Minibinder variants against a Planctomycetota nitrite reductase

An arginine on a helix is the most distinctive residue of this site, which also includes a glycine-rich loop and loop-borne phenylalanines. The target is nitrite reductase [NAD(P)H] from Planctomycetota, and the sequence shown may be one domain of it.

Target sequence: MKDDDELCICFHVSRRKVVQYIRVEKPSRVSQLSQCFGAGTGCGWCRPYLKQLMQQERPESLELPNAEAYASRRIEYRQQHP

Starting minibinder, 72 residues: SKELRRIWKKFVQGGDDERLDVLSALMRIFLKRHIEKTNPESLMIFTEEAAKILETSKSFDEFEERFLELIQ

Co-folded model of the target and the binder:
């Protein structure tokens, strides 16, 4: 996943915006990432990845799927969580 | 209001994961009424105000009144 790829697809929140929020605001709970333009409050697909980013010493270096794979897996997720 | 009561109970009894579920449910209600308010600023303002209402309300009745006023 590149920096400008959407991490929260529901609300079009990029990886860059989430990583910048974590680095600047230093949230202590994953639910506080909702202040980053609603991240995590949509379909829920991105929540495991939000948790992983919060656990990283260097969140910008976390390896995430490319945008195409990420979006495809989200479609499957939404079918199983309607 | 049965849906809002269930959401409130989940918030009071839950942890961090339940808070995201609660905010998601409230966001869904907000967007049903304000389908056009999906811009980043509106979403940020809503999540900030909804979280504040959840955290500072002392009862379901207070929560419901404040939340319905927020999404009016």
């Amino acid at each position: 996943m590149k920096d400008d790829d959407e991490l929260c697809i529901c609300f079009h929140v990029s990886r860059r915006k989430v990583v910048q929020y974590i680095r600047v605001e230093k949230p202590s709970r994953v639910s506080q990432l909702s202040q980053c333009f609603g991240a995590g409050t949509g379909c829920g697909w991105c929540r495991p990845y939000l948790k992983q980013l919060m656990q990283q010493e260097r969140p910008e270096s976390l390896e995430l799927p490319n945008a195409e794979a990420y979006a495809s897996r989200r479609i499957e997720y939404r079918q199983q969580h309607p | 209001s049965k849906e809002l009561r269930r959401i409130w109970k989940k918030f009071v009894q839950g942890g961090d994961d339940e808070r995201l579920d609660v905010l998601s449910a409230l966001m869904r209600i907000f967007l049903k009424r304000h389908i056009e308010k999906t811009n980043p600023e509106s979403l940020m303002i809503f999540t900030e105000e909804a979280a504040k209402i959840l955290e500072t309300s002392k009862s379901f009745d207070e929560f419901e009144e404040r939340f319905l006023e927020l999404i009016q």

All structures, and the direction of every change in binding, are computed and have not been checked by measurement. The binder faces the target with helices 2 and 3. Each design is made from the best one so far, called the reference, and compared with it. Mutations always refer to the binder.

1. T47S. Thr47 in binder helix 3 lies against target Ser34 and hydrogen-bonds to its backbone, while its own backbone bonds to target Gln35. Should T47S be made, recognition of the target is predicted to improve. Serine gives up the Gln35 bond but bonds to the backbones of both Ser34 and Gly38 of the target. Losing the methyl group may let the hydroxyl settle closer to the loop. This design becomes the reference.

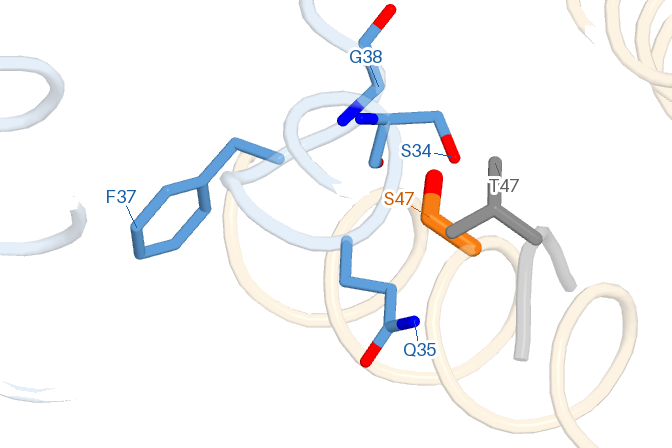
T47S beside target Ser34, Gln35, Phe37 and Gly38, with the old side chain gray, the new one orange and target residues blue. The close-ups each come from a single predicted structure, whose polar contacts are dashed; some don't hold up in repeat predictions, and the text doesn't count them.

2. L43I. Leu43 in binder helix 3 rests on target Phe11. The prediction marks L43I as probably a better binder. Isoleucine keeps that contact and also reaches target Phe37, so its branching closer to the backbone may suit the space between the rings. The mutation is carried forward.

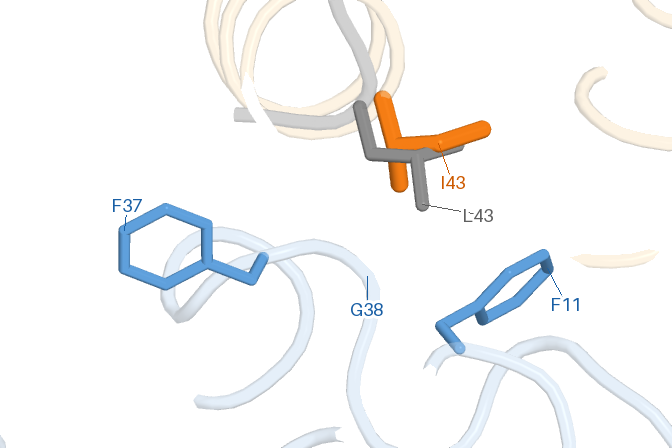
L43I with target Phe11, Phe37 and Gly38.

3. E55L. Glu55 in binder helix 3 forms a salt bridge with target Arg29. The short version for E55L: much worse binding is expected. Leucine makes no lasting contact with the target, and the loss of the charge pair is the likely cost. Glu55 stays.

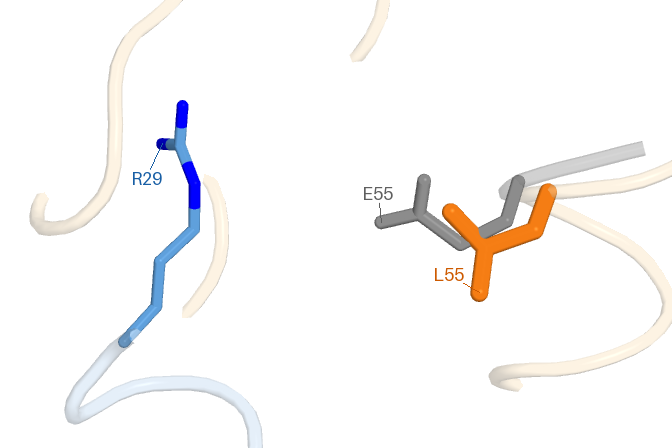
E55L with target Arg29.

4. I43W. Binder Ile43, in helix 3, touches target Phe11 and Phe37. The predicted effect of I43W on affinity is strongly detrimental. No reliable bound arrangement emerges, so there are no new contacts to read. An indole is plausibly too large for a space that accepts leucine and isoleucine. Ile43 is retained.

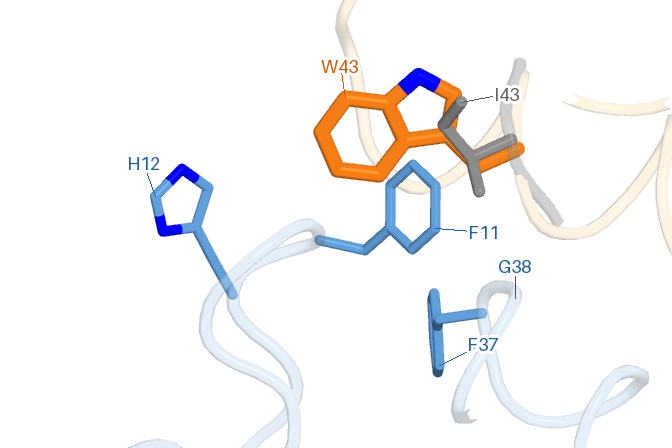
I43W with target Phe11, His12, Phe37 and Gly38.

5. D17V. Asp17 in binder helix 2 pairs its charge with target Lys51. With D17V, modelled recognition deteriorates sharply. Valine finds no stable partner on the target, which suggests that the salt bridge matters and that a short nonpolar group cannot stand in for it. The reference is unchanged.

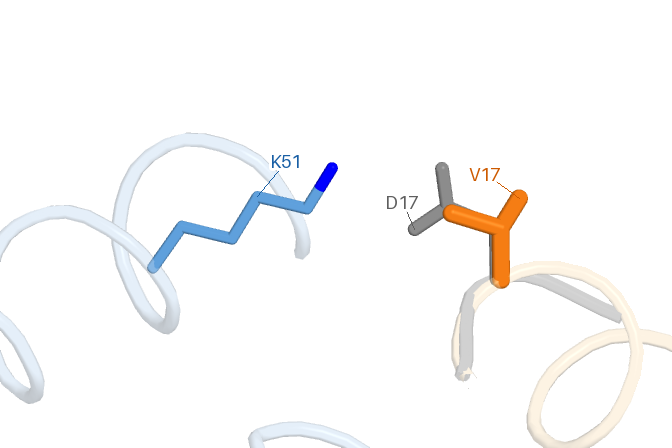
D17V with target Lys51.

6. L31E. Leu31 in binder helix 2 sits against target Phe11. L31E is computed to be probably a much worse binder. Glutamate only grazes the ring, although binder Asp16 gains a contact with target Val30. A carboxylate prefers water and is presumably a poor cover for an aromatic surface. The mutation is dropped.

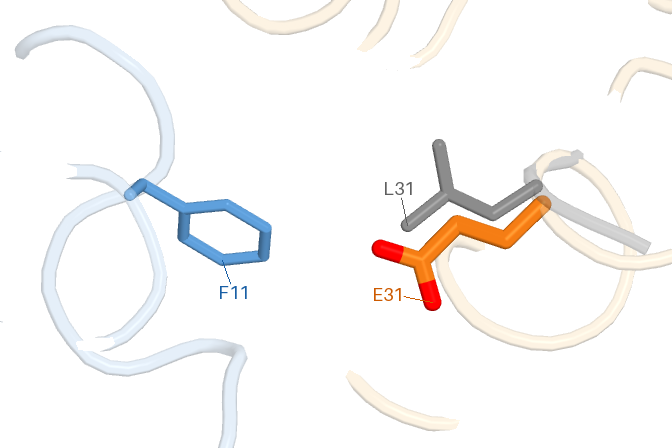
L31E with target Phe11.

7. D16L. Asp16 in binder helix 2 lies against target Arg29 and Ser31, with hydrogen bonds to the Ser31 side chain and the backbones of Val30 and Ser31. In short, the prediction for D16L is much worse binding. The binder cannot be placed on the target with confidence. A leucine side chain cannot hydrogen-bond, so the mutation probably removes a polar anchor. Asp16 stays.

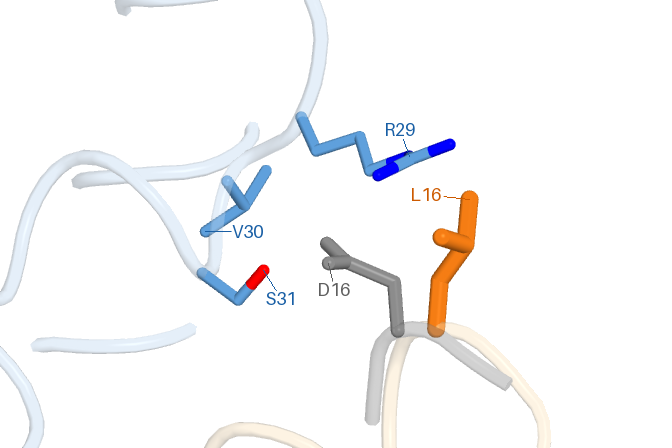
D16L with target Arg29, Val30 and Ser31.

8. D21E. Asp21 in binder helix 2 makes a salt bridge with target Arg47. The expected effect of D21E on affinity is detrimental. Glutamate hardly meets Arg47, binder Ser24 loses its bond to that arginine, and binder Ala51 leaves target Gln35. New links from binder Asp16 to target Arg29 and from Ser24 to the target Gly42 backbone do not compensate. Since the charge is the same, the extra length probably spoils the geometry. Asp21 is kept.

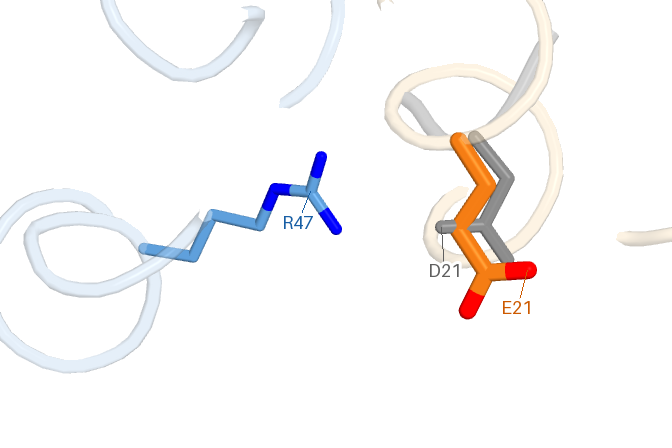
D21E with target Arg47.

9. L31F. Binder Leu31 contacts target Phe11 from helix 2. Should L31F be made, recognition is predicted to deteriorate greatly. The new ring holds no steady contact. Binder Asp16 gains a salt bridge to target Arg29 and trades its bond to target Val30 for packing, while binder Ser24 and Glu55 lose their links to target Arg47 and Arg29, respectively. The added bulk may shift the whole interface. Leu31 remains.

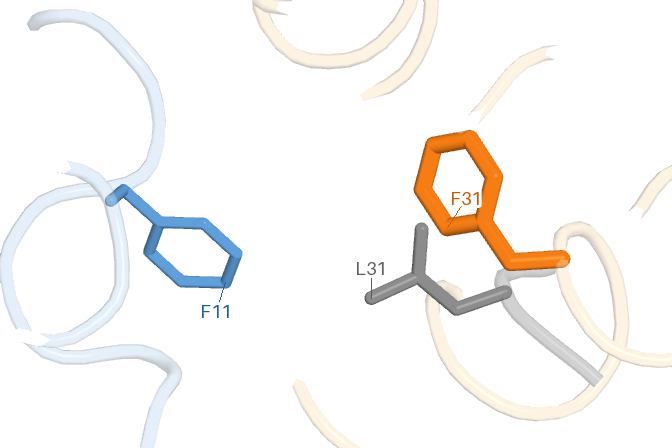
L31F with target Phe11.

10. L23N. Leu23 in binder helix 2 only brushes target Ser31, Ser34 and Thr41. The prediction labels L23N as probably a worse binder. Asparagine nevertheless packs against Ser34 and hydrogen-bonds to it and to the Ser31 backbone, and binder Asp16 gains contact with target Val30. These bonds may not repay the cost of taking an amide out of water, or leucine may support the binder's own fold. The reference stands.

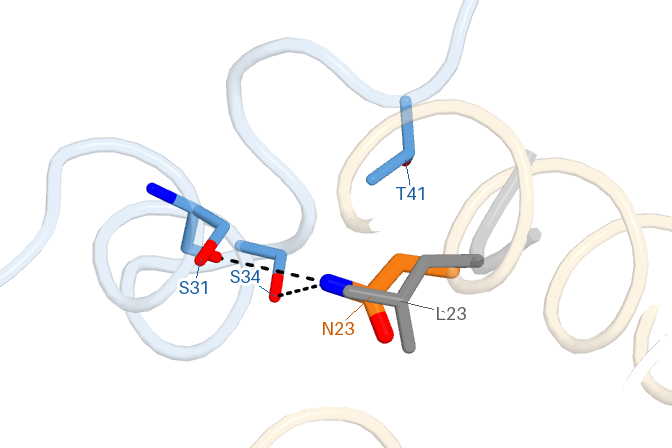
L23N with target Ser31, Ser34 and Thr41.

11. E48A. Glu48 in binder helix 3 lies along target Gln35. The short version for E48A: worse binding is expected. Alanine scarcely reaches the glutamine, so the longer side chain seems to supply useful contact surface even without a salt bridge. Glu48 is retained.

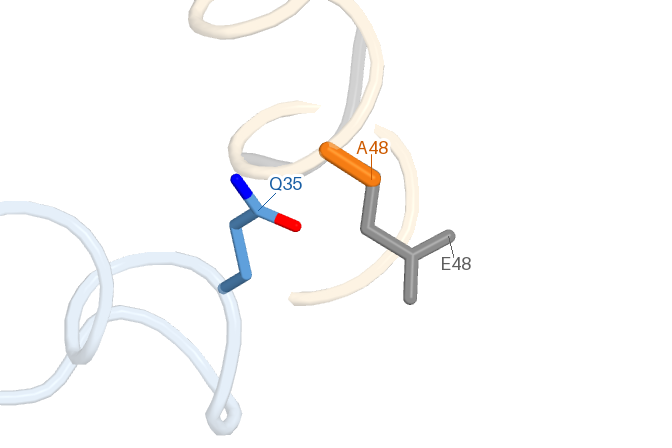
E48A with target Gln35.

12. I35P. Binder Ile35 is in the loop between helices 2 and 3 and has no persistent contact with the target. The computed effect of I35P on affinity is beneficial. Proline has no such contact either, so the interface does not explain the gain. Its restricted backbone could help the loop hold the helices in position. This design becomes the reference.

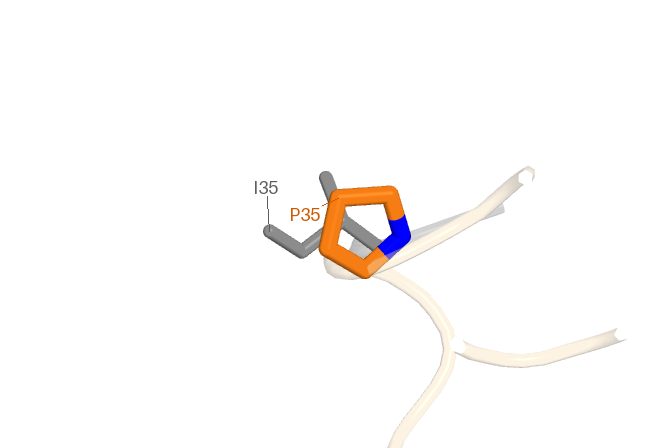
I35P, with no target residue near enough to be drawn.

13. M27R. Met27 in binder helix 2 leans on target Phe11. With M27R, predicted recognition deteriorates severely. Arginine still touches the ring and adds a bond to the target Thr41 backbone. Among other shifts, binder Leu20 loses its backbone bond to target Arg47, and binder Ser24 stops packing against Thr41. A long, charged group in this nonpolar patch seems to unsettle its neighbours. Met27 stays.

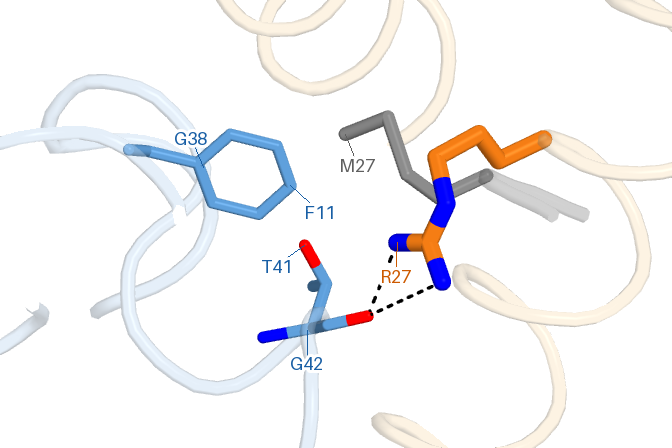
M27R with target Phe11, Gly38, Thr41 and Gly42.

14. L23D. Binder Leu23, in helix 2, makes only glancing contact with target Ser31, Ser34 and Thr41. L23D is modelled as probably a much worse binder. Aspartate bonds to Ser34, the backbone of binder Ser47 bonds to target Gln35, and binder Arg19 no longer sits near the like charge of target Arg29. These apparently helpful changes do not explain the result. As with asparagine, burying a polar group may be costly, and a charged one more so. Leu23 is kept.

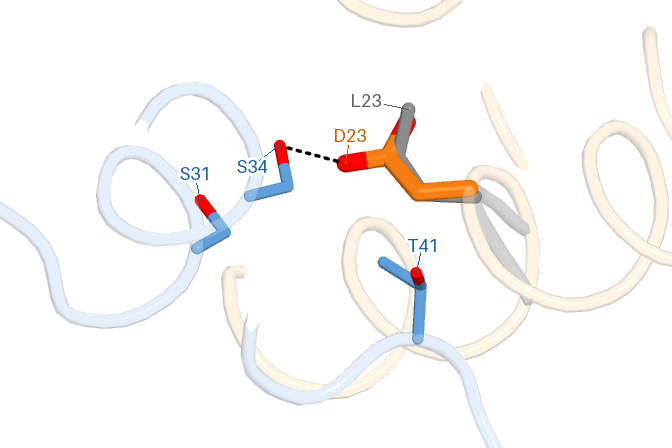
L23D with target Ser31, Ser34 and Thr41.

15. L20E. Leu20 in binder helix 2 nestles against target Ser31 and Arg47, and its backbone bonds to that arginine. In short, L20E is predicted to bind much worse. Glutamate keeps the same contacts, so they give no explanation. The position may be too sheltered from water for a charge, even with an arginine nearby. The mutation is dropped.

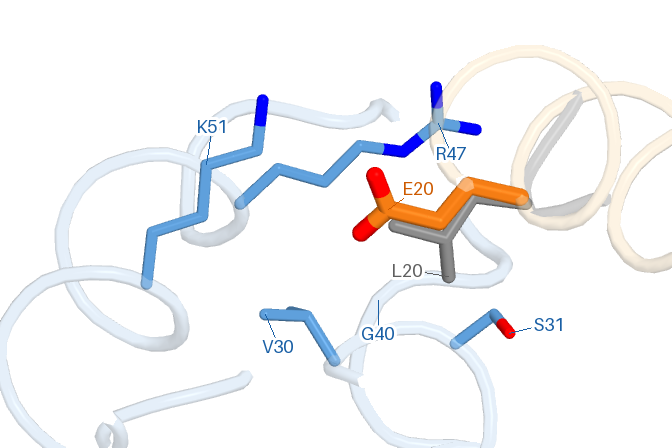
L20E with target Val30, Ser31, Gly40, Arg47 and Lys51.

16. L20R. The same binder leucine, touching target Ser31 and Arg47, becomes arginine. The expected effect of L20R on affinity is strongly detrimental. No dependable model of the complex results. Crowding and repulsion from Arg47 are plausible, and the poor showing of both charges points to a need for a nonpolar side chain. Leu20 remains.

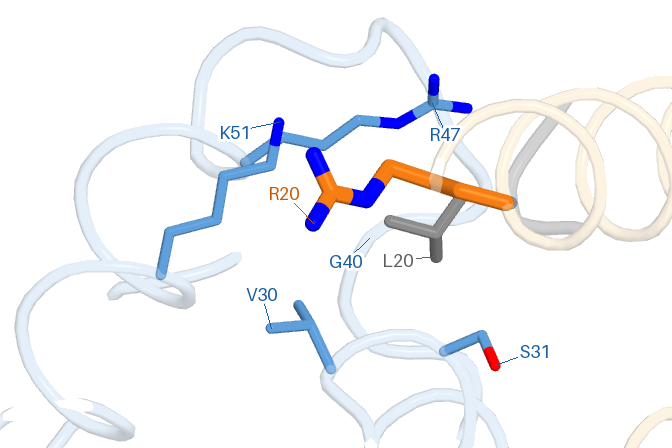
L20R laid onto the earlier design's pose, with target Val30, Ser31, Gly40, Arg47 and Lys51.

17. S47R. In the current reference, Ser47 of binder helix 3 touches target Ser34 and Gly38 only lightly. Should S47R be made, recognition is predicted to deteriorate greatly. The binder's placement becomes uncertain. Together with the preference for serine over threonine, this suggests there is little room between the helix and the target backbone. Ser47 is retained.

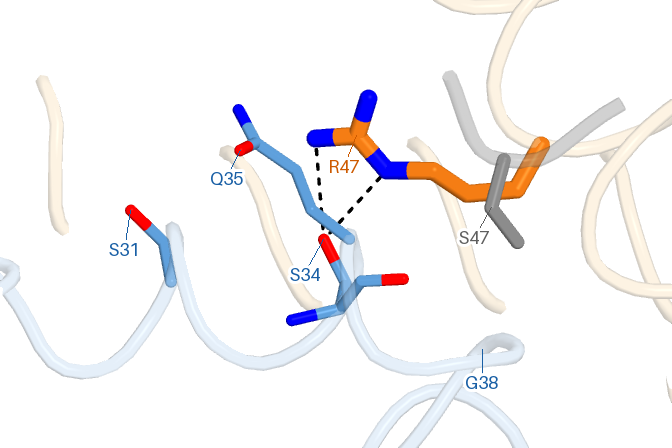
S47R with target Ser31, Ser34, Gln35 and Gly38.

18. M44N. Met44 in binder helix 3 rests against target Phe37. The prediction marks M44N as probably a much better binder. Asparagine preserves the packing and adds a hydrogen bond to the Phe37 backbone. The short amide likely satisfies an available polar group of the loop while giving up less flexibility than methionine. This design becomes the reference.

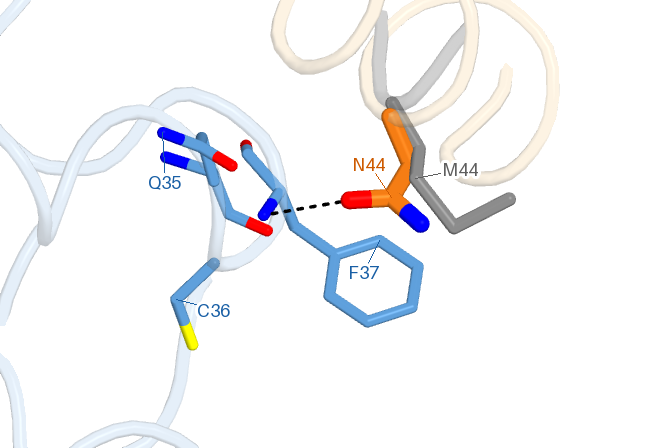
M44N with target Gln35, Cys36 and Phe37.

19. A51R. Ala51 in binder helix 3 touches target Gln35. The short version for A51R: worse binding is predicted. Arginine also lies against Gln35, and the backbone of binder Ser47 gains a bond to it, but binder Glu48 loses its contact there. The larger side chain may displace a useful neighbour. Ala51 stays.

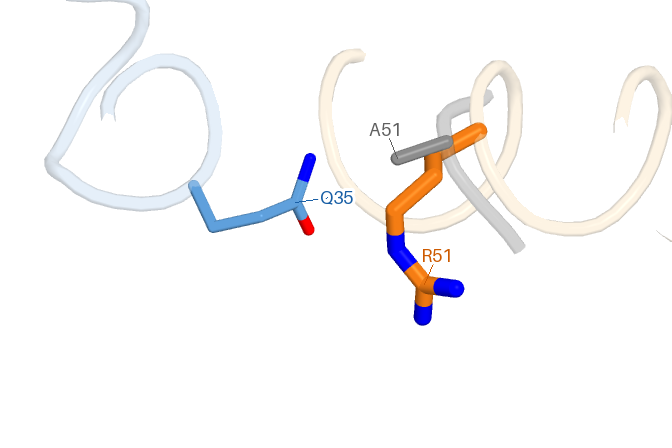
A51R with target Gln35.

The best design overall is design 18, T47S+L43I+I35P+M44N. It is predicted to bind far better than the start, and its interface is modelled with confidence.

Final sequence: SKELRRIWKKFVQGGDDERLDVLSALMRIFLKRHPEKTNPESINIFSEEAAKILETSKSFDEFEERFLELIQ

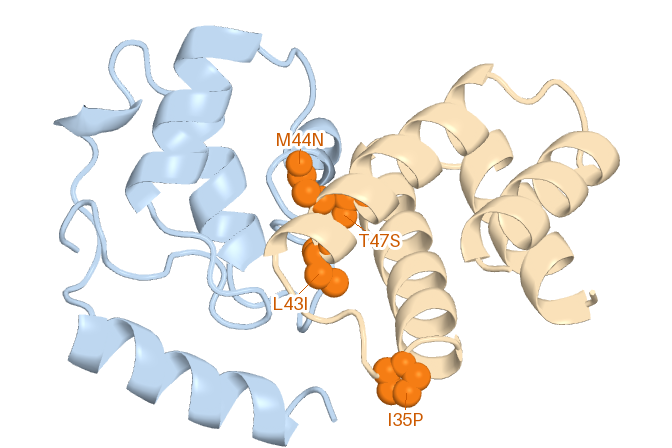
The whole final complex, with the target pale blue, the binder pale orange and the side chains that differ from the start as orange spheres.

What the target wants from a binder

On binder helix 2, the predictions favor short acidic side chains facing the polar part of the site: Asp16 for target Val30 and Ser31, Asp17 for target Lys51, and Asp21 for target Arg47, where even glutamate fares worse. Binder Ser24 bonds to target Thr41 and Arg47, though no design varies it. The same helix is best kept nonpolar at Leu20 and Leu23, and at Met27 and Leu31, which cover target Phe11.

On binder helix 3, the predictions favor a medium-sized aliphatic residue at 43, where isoleucine contacts target Phe11 in the final model, and a small one such as serine at 47. The largest predicted gain comes from Asn44, which meets target Phe37 through both packing and a backbone hydrogen bond. Binder Glu48 and Ala51 suit target Gln35. Glu55 is preferred to leucine, although its salt bridge to target Arg29 is absent from the final model. Away from the interface, proline is favored at binder loop position 35.

The predictions disfavor charges at binder positions 20, 23, 27 and 31, bulky side chains at 31, 43, 47 and 51, and nonpolar replacements for the acids at 16, 17, 48 and 55. An added hydrogen bond is not enough by itself: new bonds accompany better predicted binding at 44 and 47, but worse at 23 and 27, where the original nonpolar side chains are favored.